# A nanobody against an EthD domain protein

The starting design is a nanobody (VHH) that sits across a helical face of an EthD domain-containing protein from Chloroflexota. All structures and binding effects described here are computed, not measured in a laboratory.

Target sequence: MQKLVFVLQLRDDMGREEALRYWREAHGPIACKLPGLKKYVQDHATAALEGDLQFGGVAELWFDSREALESALASPEWRATLADVPNFAVLERSWGALVDEVAVV

Starting nanobody sequence: EVQLVESGGGLVQPGGSLRLSCAASGRITSSYDMGWFRQAPGKGRELVASIFDSGGRTYYPDSVEGRFTISRDNAKRMVYLQMNSLRAEDTAVYYCAAWEVTGVFTLIQYWGQGTQVTVSS

In silico complex, binder last:
Amino acid sequence: MQKLVFVLQLRDDMGREEALRYWREAHGPIACKLPGLKKYVQDHATAALEGDLQFGGVAELWFDSREALESALASPEWRATLADVPNFAVLERSWGALVDEVAVV
Amino acid sequence: EVQLVESGGGLVQPGGSLRLSCAASGRITSSYDMGWFRQAPGKGRELVASIFDSGGRTYYPDSVEGRFTISRDNAKRMVYLQMNSLRAEDTAVYYCAAWEVTGVFTLIQYWGQGTQVTVSS
């Protein structure tokens, strides 16, 4: 399995609850249409362990292979997913990575 | 530079139909993805319909699927949104949009000025 992780910054001009609701209810279904997507999880950040909360959440997306992941990122569904991100988040202040998921326990 | 101009909005009764048009000019080509977003009073902007590539694929959220149809005429540089079975909750400003993704997640978006659609008795 290959995994894509995005750390999202929510818009400052929306209430946090509103932006997270949009992410779950409006954006989520768009992202679910990605070809080859096997699992999609949204981690909504609820509290900082210390200090102020520094981000909105993390999107985690799983694919069977690196090839399937790269094909999804080249798809029109990916372009639609990104076109919707500004409705709840700040794409320019968000970032992503390909990761190896290592189960330690 | 890209310019998008919407038309066709107006007042319509519930159950009625409207057809929105979007004229594109400037550097825009048939290779841009295009679509419609809407913003209801007191809500954020949401995607309503997308048309990809040269018109081969489309996307609709569940709230409008089966009622709205997006199409494009590449020769005329036009994108249309046919809205049928309109409901009060479809009342919003409708924006034509075009976008391009370069690399993996660099987004370039262009927006029209918006056209008001009001569904009311």

Numbering runs sequentially along each chain, without an antibody numbering scheme. The binder's CDR1 and CDR2 loops face target Pro76 to Ala80, and CDR2 also reaches target Ile30 and Lys33. CDR3 lies against target Trp78 to Pro86, while the framework touches target Tyr22, Ile30, Ala83 and Asn87. Each variant is made from the current lead, initially this design.

## CDR1 and the CDR3 surface

When p.Asp33Tyr is introduced, predicted binding declines sharply, and the current lead stays. Binder Asp33 forms a salt bridge with target Arg79, whereas tyrosine rests against target Ala83. The binder shifts and loses framework contacts with target Tyr22 and Ile30, suggesting that the small acid helps position it.

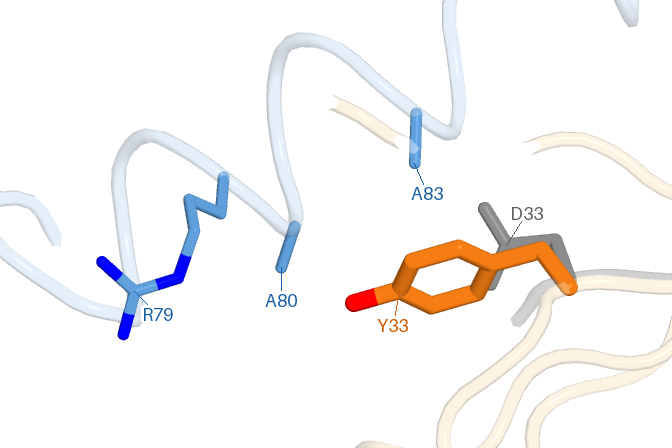
The p.Asp33Tyr site near target Arg79, Ala80 and Ala83, with the old binder overlaid on the new pose; close-ups show the old side chain gray, the new one orange and target residues blue. Throughout, dashed lines are the polar contacts of just the one model drawn; a bond that most other predictions lack is treated as absent in the text.

Introduced into the current lead, p.Leu107Lys produces a loss in predicted binding and is dropped. Binder Leu107 fits against target Leu82, Ala83, Pro86 and Leu91. Lysine leaves this nonpolar patch for target Glu92, and the binder moves. A charged tip is probably a poor match for that patch.

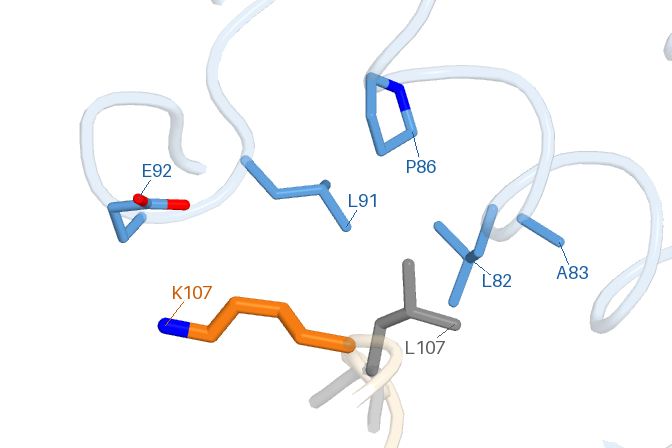
p.Leu107Lys with target Leu82, Ala83, Pro86, Leu91 and Glu92.

With p.Phe105Ile in place, the binder is predicted to outperform the current lead and replaces it. Binder Phe105 touches target Phe6 and Leu82, while isoleucine keeps only Phe6. The smaller hydrophobic side chain may fit more easily, though the contacts alone do not explain the gain.

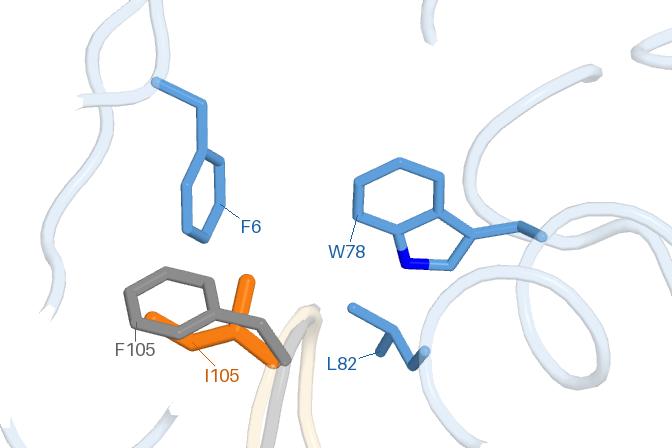
p.Phe105Ile with target Phe6, Trp78 and Leu82.

When p.Asp53Glu and p.Gln109Met are introduced together, predicted binding improves, and both are carried forward. Binder Glu53 preserves the salt bridge to target Arg79 with a longer side chain. Binder Met109 trades a hydrogen bond to the backbone of target Ala83 for nonpolar contact with that residue. Either or both could be responsible.

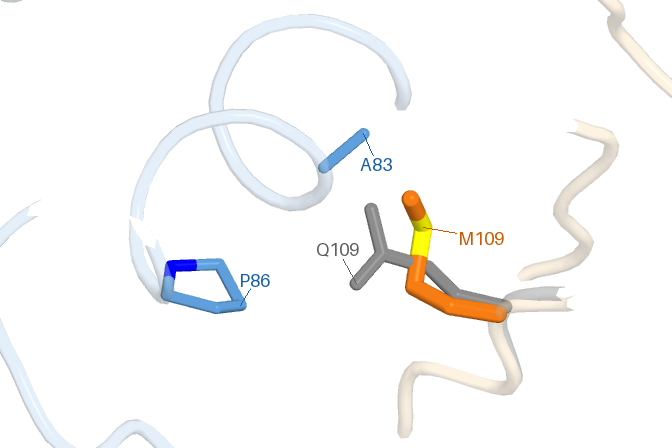
p.Gln109Met with target Ala83 and Pro86.

The substitution p.Met109Phe produces a large loss in predicted binding, so methionine stays. The ring still meets target Ala83, but binder Trp99 loses its packing and hydrogen bond with target Arg79, and binder Leu47 leaves target Ile30. New contacts appear elsewhere, yet a rigid ring seems harder to accommodate than flexible methionine.

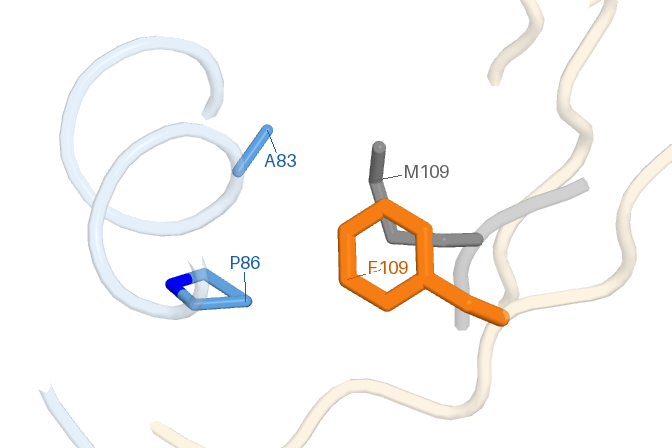
p.Met109Phe with target Ala83 and Pro86.

## CDR2 and CDR3 along the target helix

With p.Arg57Ser in place, the binder surpasses the current lead in the predictions and takes over. Binder Arg57 forms a salt bridge with target Glu77, whereas serine makes no lasting contact. The contacts do not explain this result, but a surface salt bridge can be worth little once the costs of shedding water and immobilizing a long side chain are paid.

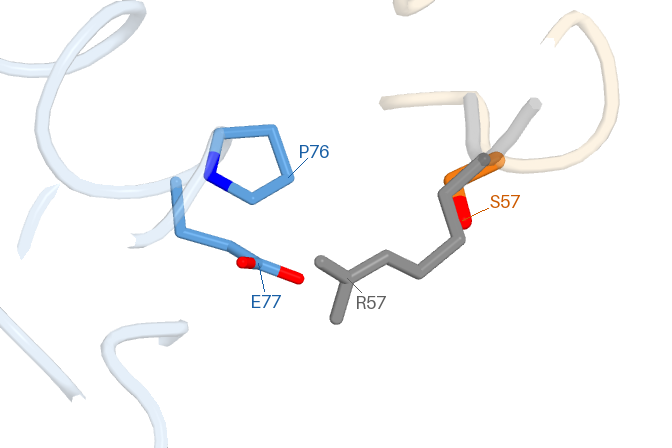
p.Arg57Ser with target Pro76 and Glu77.

When p.Leu107Ile is introduced, predicted binding falls steeply, and leucine is retained. Isoleucine keeps target Leu82 and Leu91 but misses Ala83 and Pro86. Binder Trp99 also loses target Ala80. The isomers are similarly hydrophobic, so shape is the likely cause: isoleucine branches closer to the backbone and covers the patch differently.

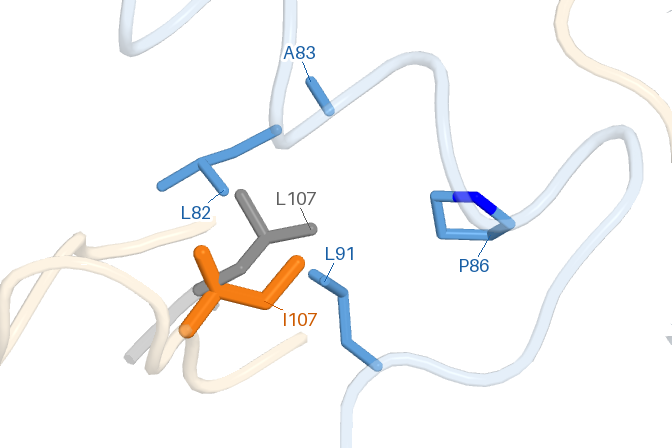
p.Leu107Ile with target Leu82, Ala83, Pro86 and Leu91.

Introduced into the current lead, p.Phe52Ser produces a gain in predicted binding and is kept. Binder Phe52 spans target Pro76, Glu77 and Ala80, while serine touches only Pro76. Binder Ser57 now reaches target Pro76 and hydrogen-bonds to Glu77, and binder Asp33 lies against target Arg79. Removing the ring plausibly lets these neighbors settle closer.

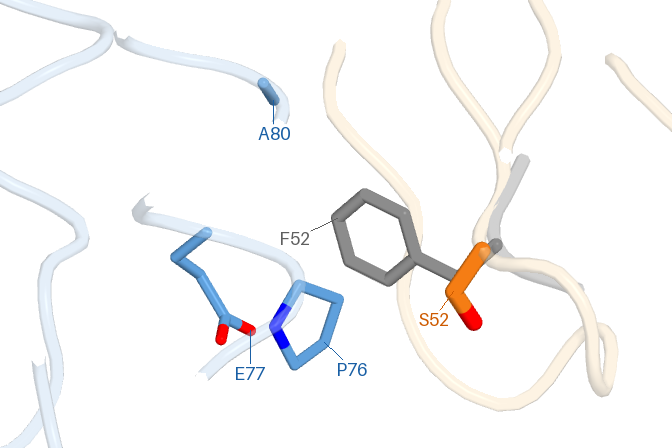
p.Phe52Ser with target Pro76, Glu77 and Ala80.

With p.Ser50Asp in place, the binder is predicted to fall far short of the current lead, which stands. Binder Ser50 only grazes target Ala80. Aspartate adds a salt bridge to target Arg79, but binder Glu46 loses target Tyr22 and binder Val104 loses its packing on target Trp78. With binder Asp33 and Glu53 already serving that arginine, another acid may crowd the site with negative charge.

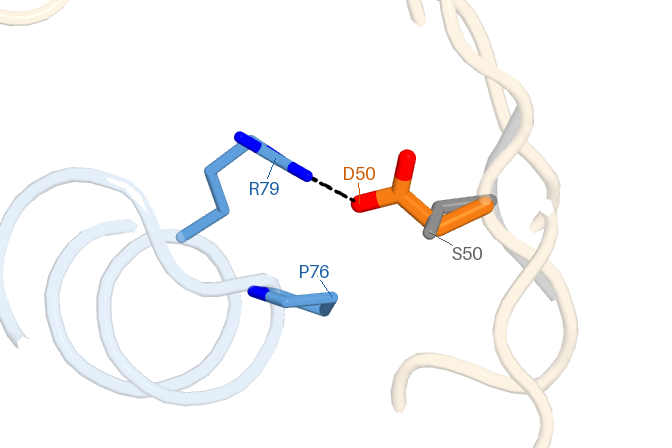
p.Ser50Asp with target Pro76 and Arg79, the old binder overlaid on the new pose.

When p.Ser57Asn is introduced, predicted binding holds about steady, and serine stays. Asparagine reproduces the contact with target Pro76 and the hydrogen bond to target Glu77, although some packing is lost elsewhere. Either compact polar residue appears adequate here.

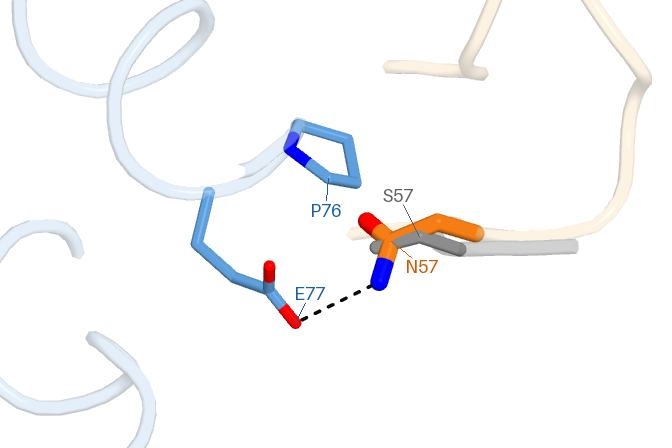
p.Ser57Asn with target Pro76 and Glu77.

## Around target Arg79 and the neighboring helix

Together, p.Asp33Thr and p.Tyr59Gln produce a large loss in predicted binding, and neither is kept. Binder Thr33 offers target Arg79 a hydrogen bond in place of a salt bridge. Binder Gln59 keeps target Lys33 but abandons Pro29 and Ile30 for Glu77 and Ala80. Losing the charge, the ring or both could account for the decline.

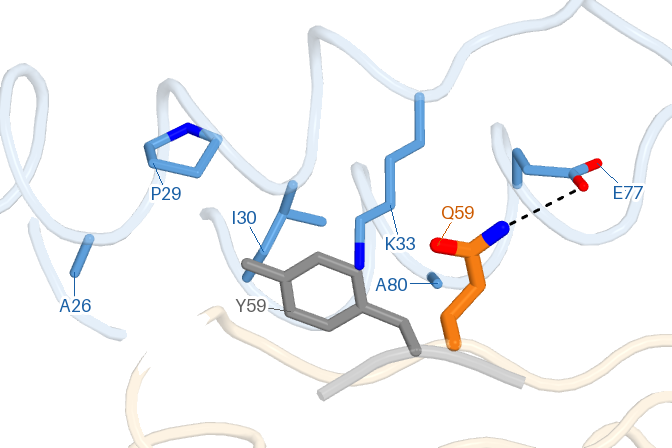
p.Tyr59Gln with target Pro29, Ile30, Lys33, Glu77 and Ala80.

With p.Asp33Glu and p.Val101Phe in place, the binder is predicted to do far worse than the current lead, and the pair is discarded. In the current lead, binder Asp33 pairs with target Arg79, and binder Val101 touches target Arg79 and Leu82. Both replacements are bulkier, but the variant has no reliable modelled placement, so its contacts cannot be interpreted.

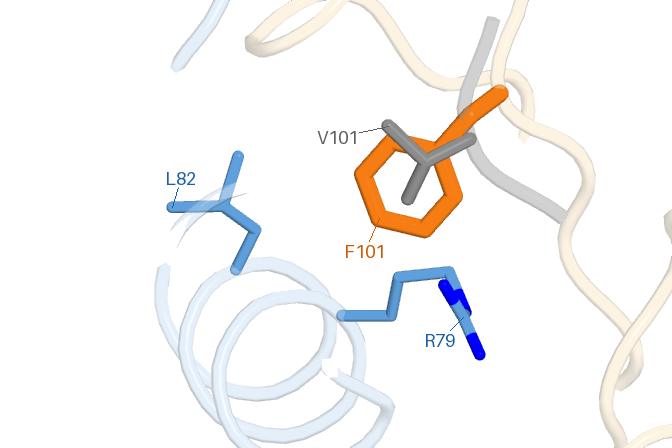
p.Val101Phe with target Arg79 and Leu82.

When p.Ser52Lys is introduced, predicted binding declines markedly, so serine remains. Lysine loses target Pro76 and finds no stable partner, and binder Ser57 leaves Pro76 too. Like the earlier phenylalanine, it may be too large, and it also brings positive charge toward target Arg79.

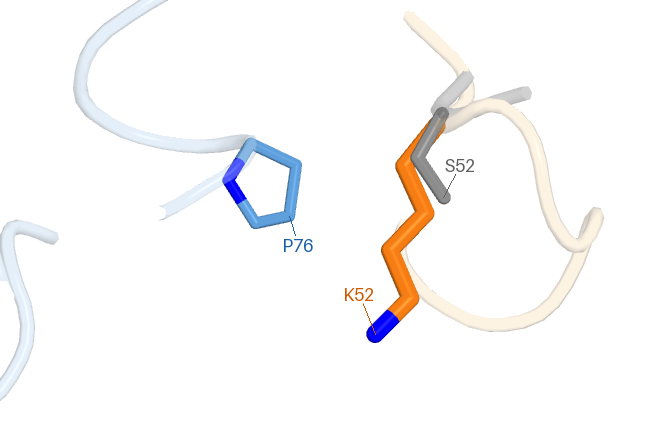
p.Ser52Lys with target Pro76.

Introduced into the current lead, p.Tyr59Pro produces a loss in predicted binding and is set aside. Binder Tyr59 covers target Pro29, Ile30 and Lys33, while proline reaches only Lys33. Binder Ser57 also lets go of target Pro76 and Glu77. Shorter reach and a constrained backbone may both contribute.

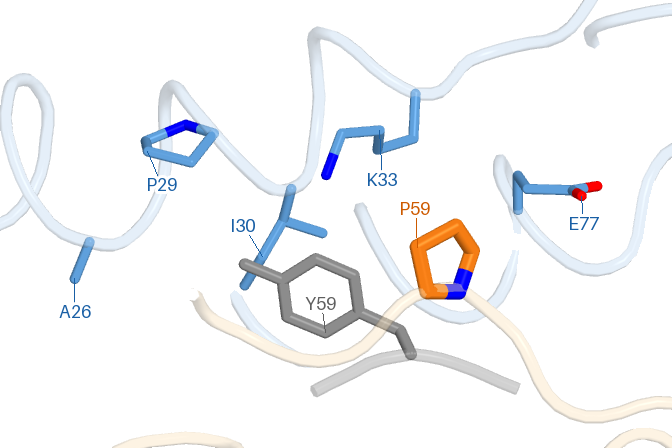
p.Tyr59Pro with target Pro29, Ile30, Lys33 and Glu77.

With p.Ser52Arg and p.Val101Phe in place, the binder lags far behind the current lead in the predictions, and both are rejected. Binder Arg52 leaves target Pro76 and lies against target Arg79, where like charges would repel. Binder Phe101 keeps valine's partners, target Arg79 and Leu82, but the whole binder shifts. Repulsion fits the lysine result, although Phe101 is never tested alone and may share the blame.

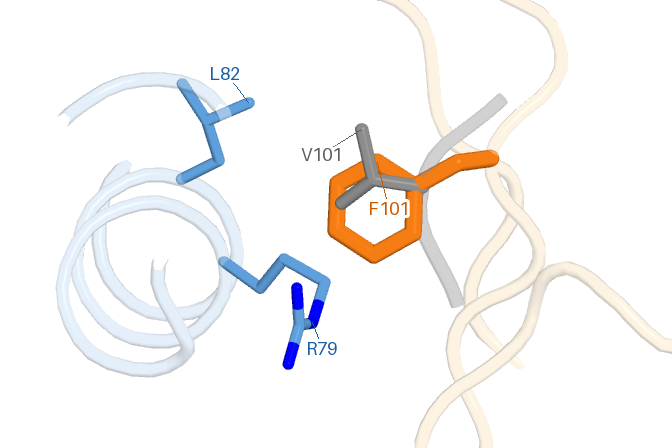
p.Val101Phe, from the variant with p.Ser52Arg, beside target Arg79 and Leu82.

When p.Tyr59Phe is introduced, predicted binding is essentially unchanged, and tyrosine stays. Phenylalanine covers the same target Pro29, Ile30 and Lys33. Set beside proline, this suggests that the aromatic ring does the work and the hydroxyl is dispensable.

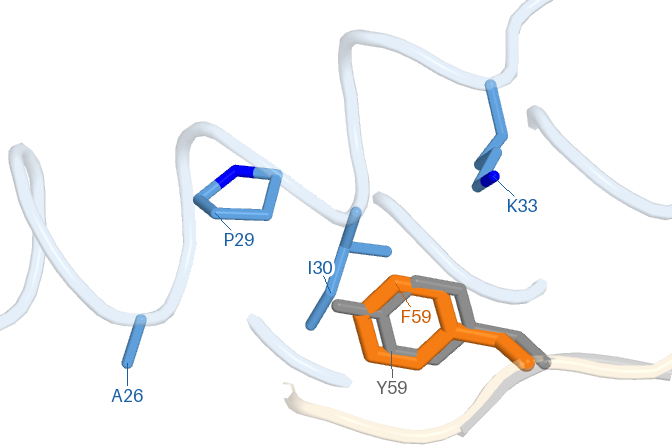
p.Tyr59Phe with target Pro29, Ile30 and Lys33.

## CDR3 beside target Trp78

The substitution p.Val104Leu produces no clear change in predicted binding and is not adopted. Leucine loses valine's packing against target Trp78 but keeps target Leu73 and the backbone hydrogen bond to Trp78. The site seems to tolerate either aliphatic shape.

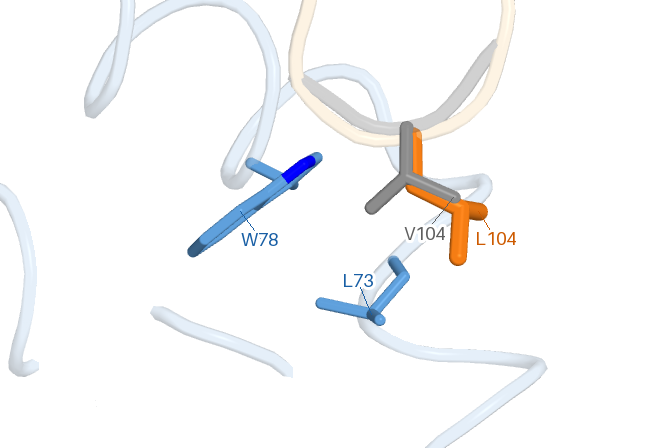
p.Val104Leu with target Leu73 and Trp78.

With p.Asp33Ser and p.Val104Asp in place, the binder is predicted to underperform the current lead by a wide margin, and neither is retained. Binder Ser33 no longer engages target Arg79. Binder Asp104 keeps the backbone hydrogen bond to target Trp78 but stops packing against Leu73 and Trp78. A lost salt bridge and a charge beside nonpolar residues are both plausible costs, and they cannot be separated here.

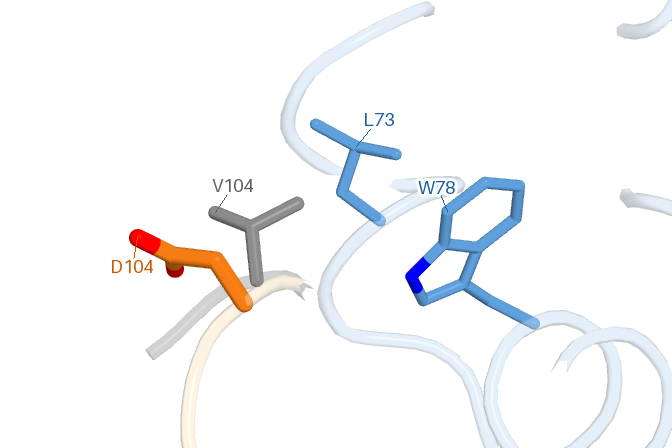
p.Val104Asp with target Leu73 and Trp78.

## The interface as a whole

The best design carries p.Phe52Ser, p.Asp53Glu, p.Arg57Ser, p.Phe105Ile and p.Gln109Met. It is predicted to bind far better than the starting design, and its interface is modelled with confidence.

Final nanobody sequence: EVQLVESGGGLVQPGGSLRLSCAASGRITSSYDMGWFRQAPGKGRELVASISESGGSTYYPDSVEGRFTISRDNAKRMVYLQMNSLRAEDTAVYYCAAWEVTGVITLIMYWGQGTQVTVSS

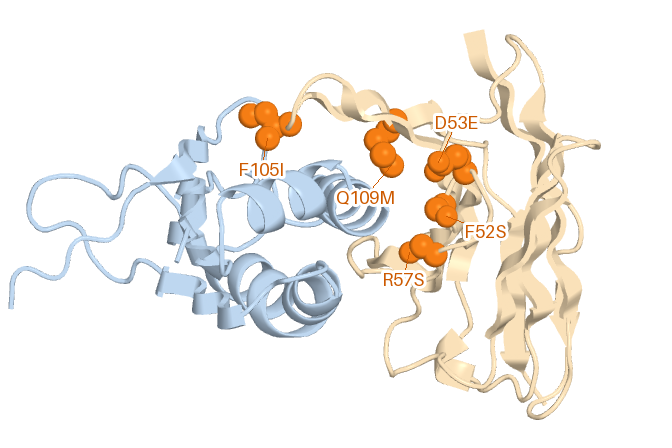
The final complex, with the target pale blue, the binder pale orange and side chains that differ from the start as orange spheres.

The predictions favor acidic binder residues at 33 and 53, paired with target Arg79. Every variant replacing Asp33 fares much worse, though only tyrosine is tested alone. In CDR2 they favor small serine at 52, serine or asparagine at 57, and an aromatic ring at 59 across target Pro29, Ile30 and Lys33.

In CDR3 the predictions favor well-fitted hydrophobic side chains: valine or leucine at 104, isoleucine at 105, and leucine at 107 against target Leu82, Ala83, Pro86 and Leu91. Methionine at 109 is supported only together with Glu53. Binder Trp99 and the framework contacts to target Tyr22, Ile30 and Asn87 remain in the best design, though those binder residues are never varied.

The predictions argue against an extra acid at binder position 50, bulk or positive charge at 52, proline at 59, lysine or isoleucine at 107, and phenylalanine at 109. On this surface, they favor side chains that fit without displacing their neighbors.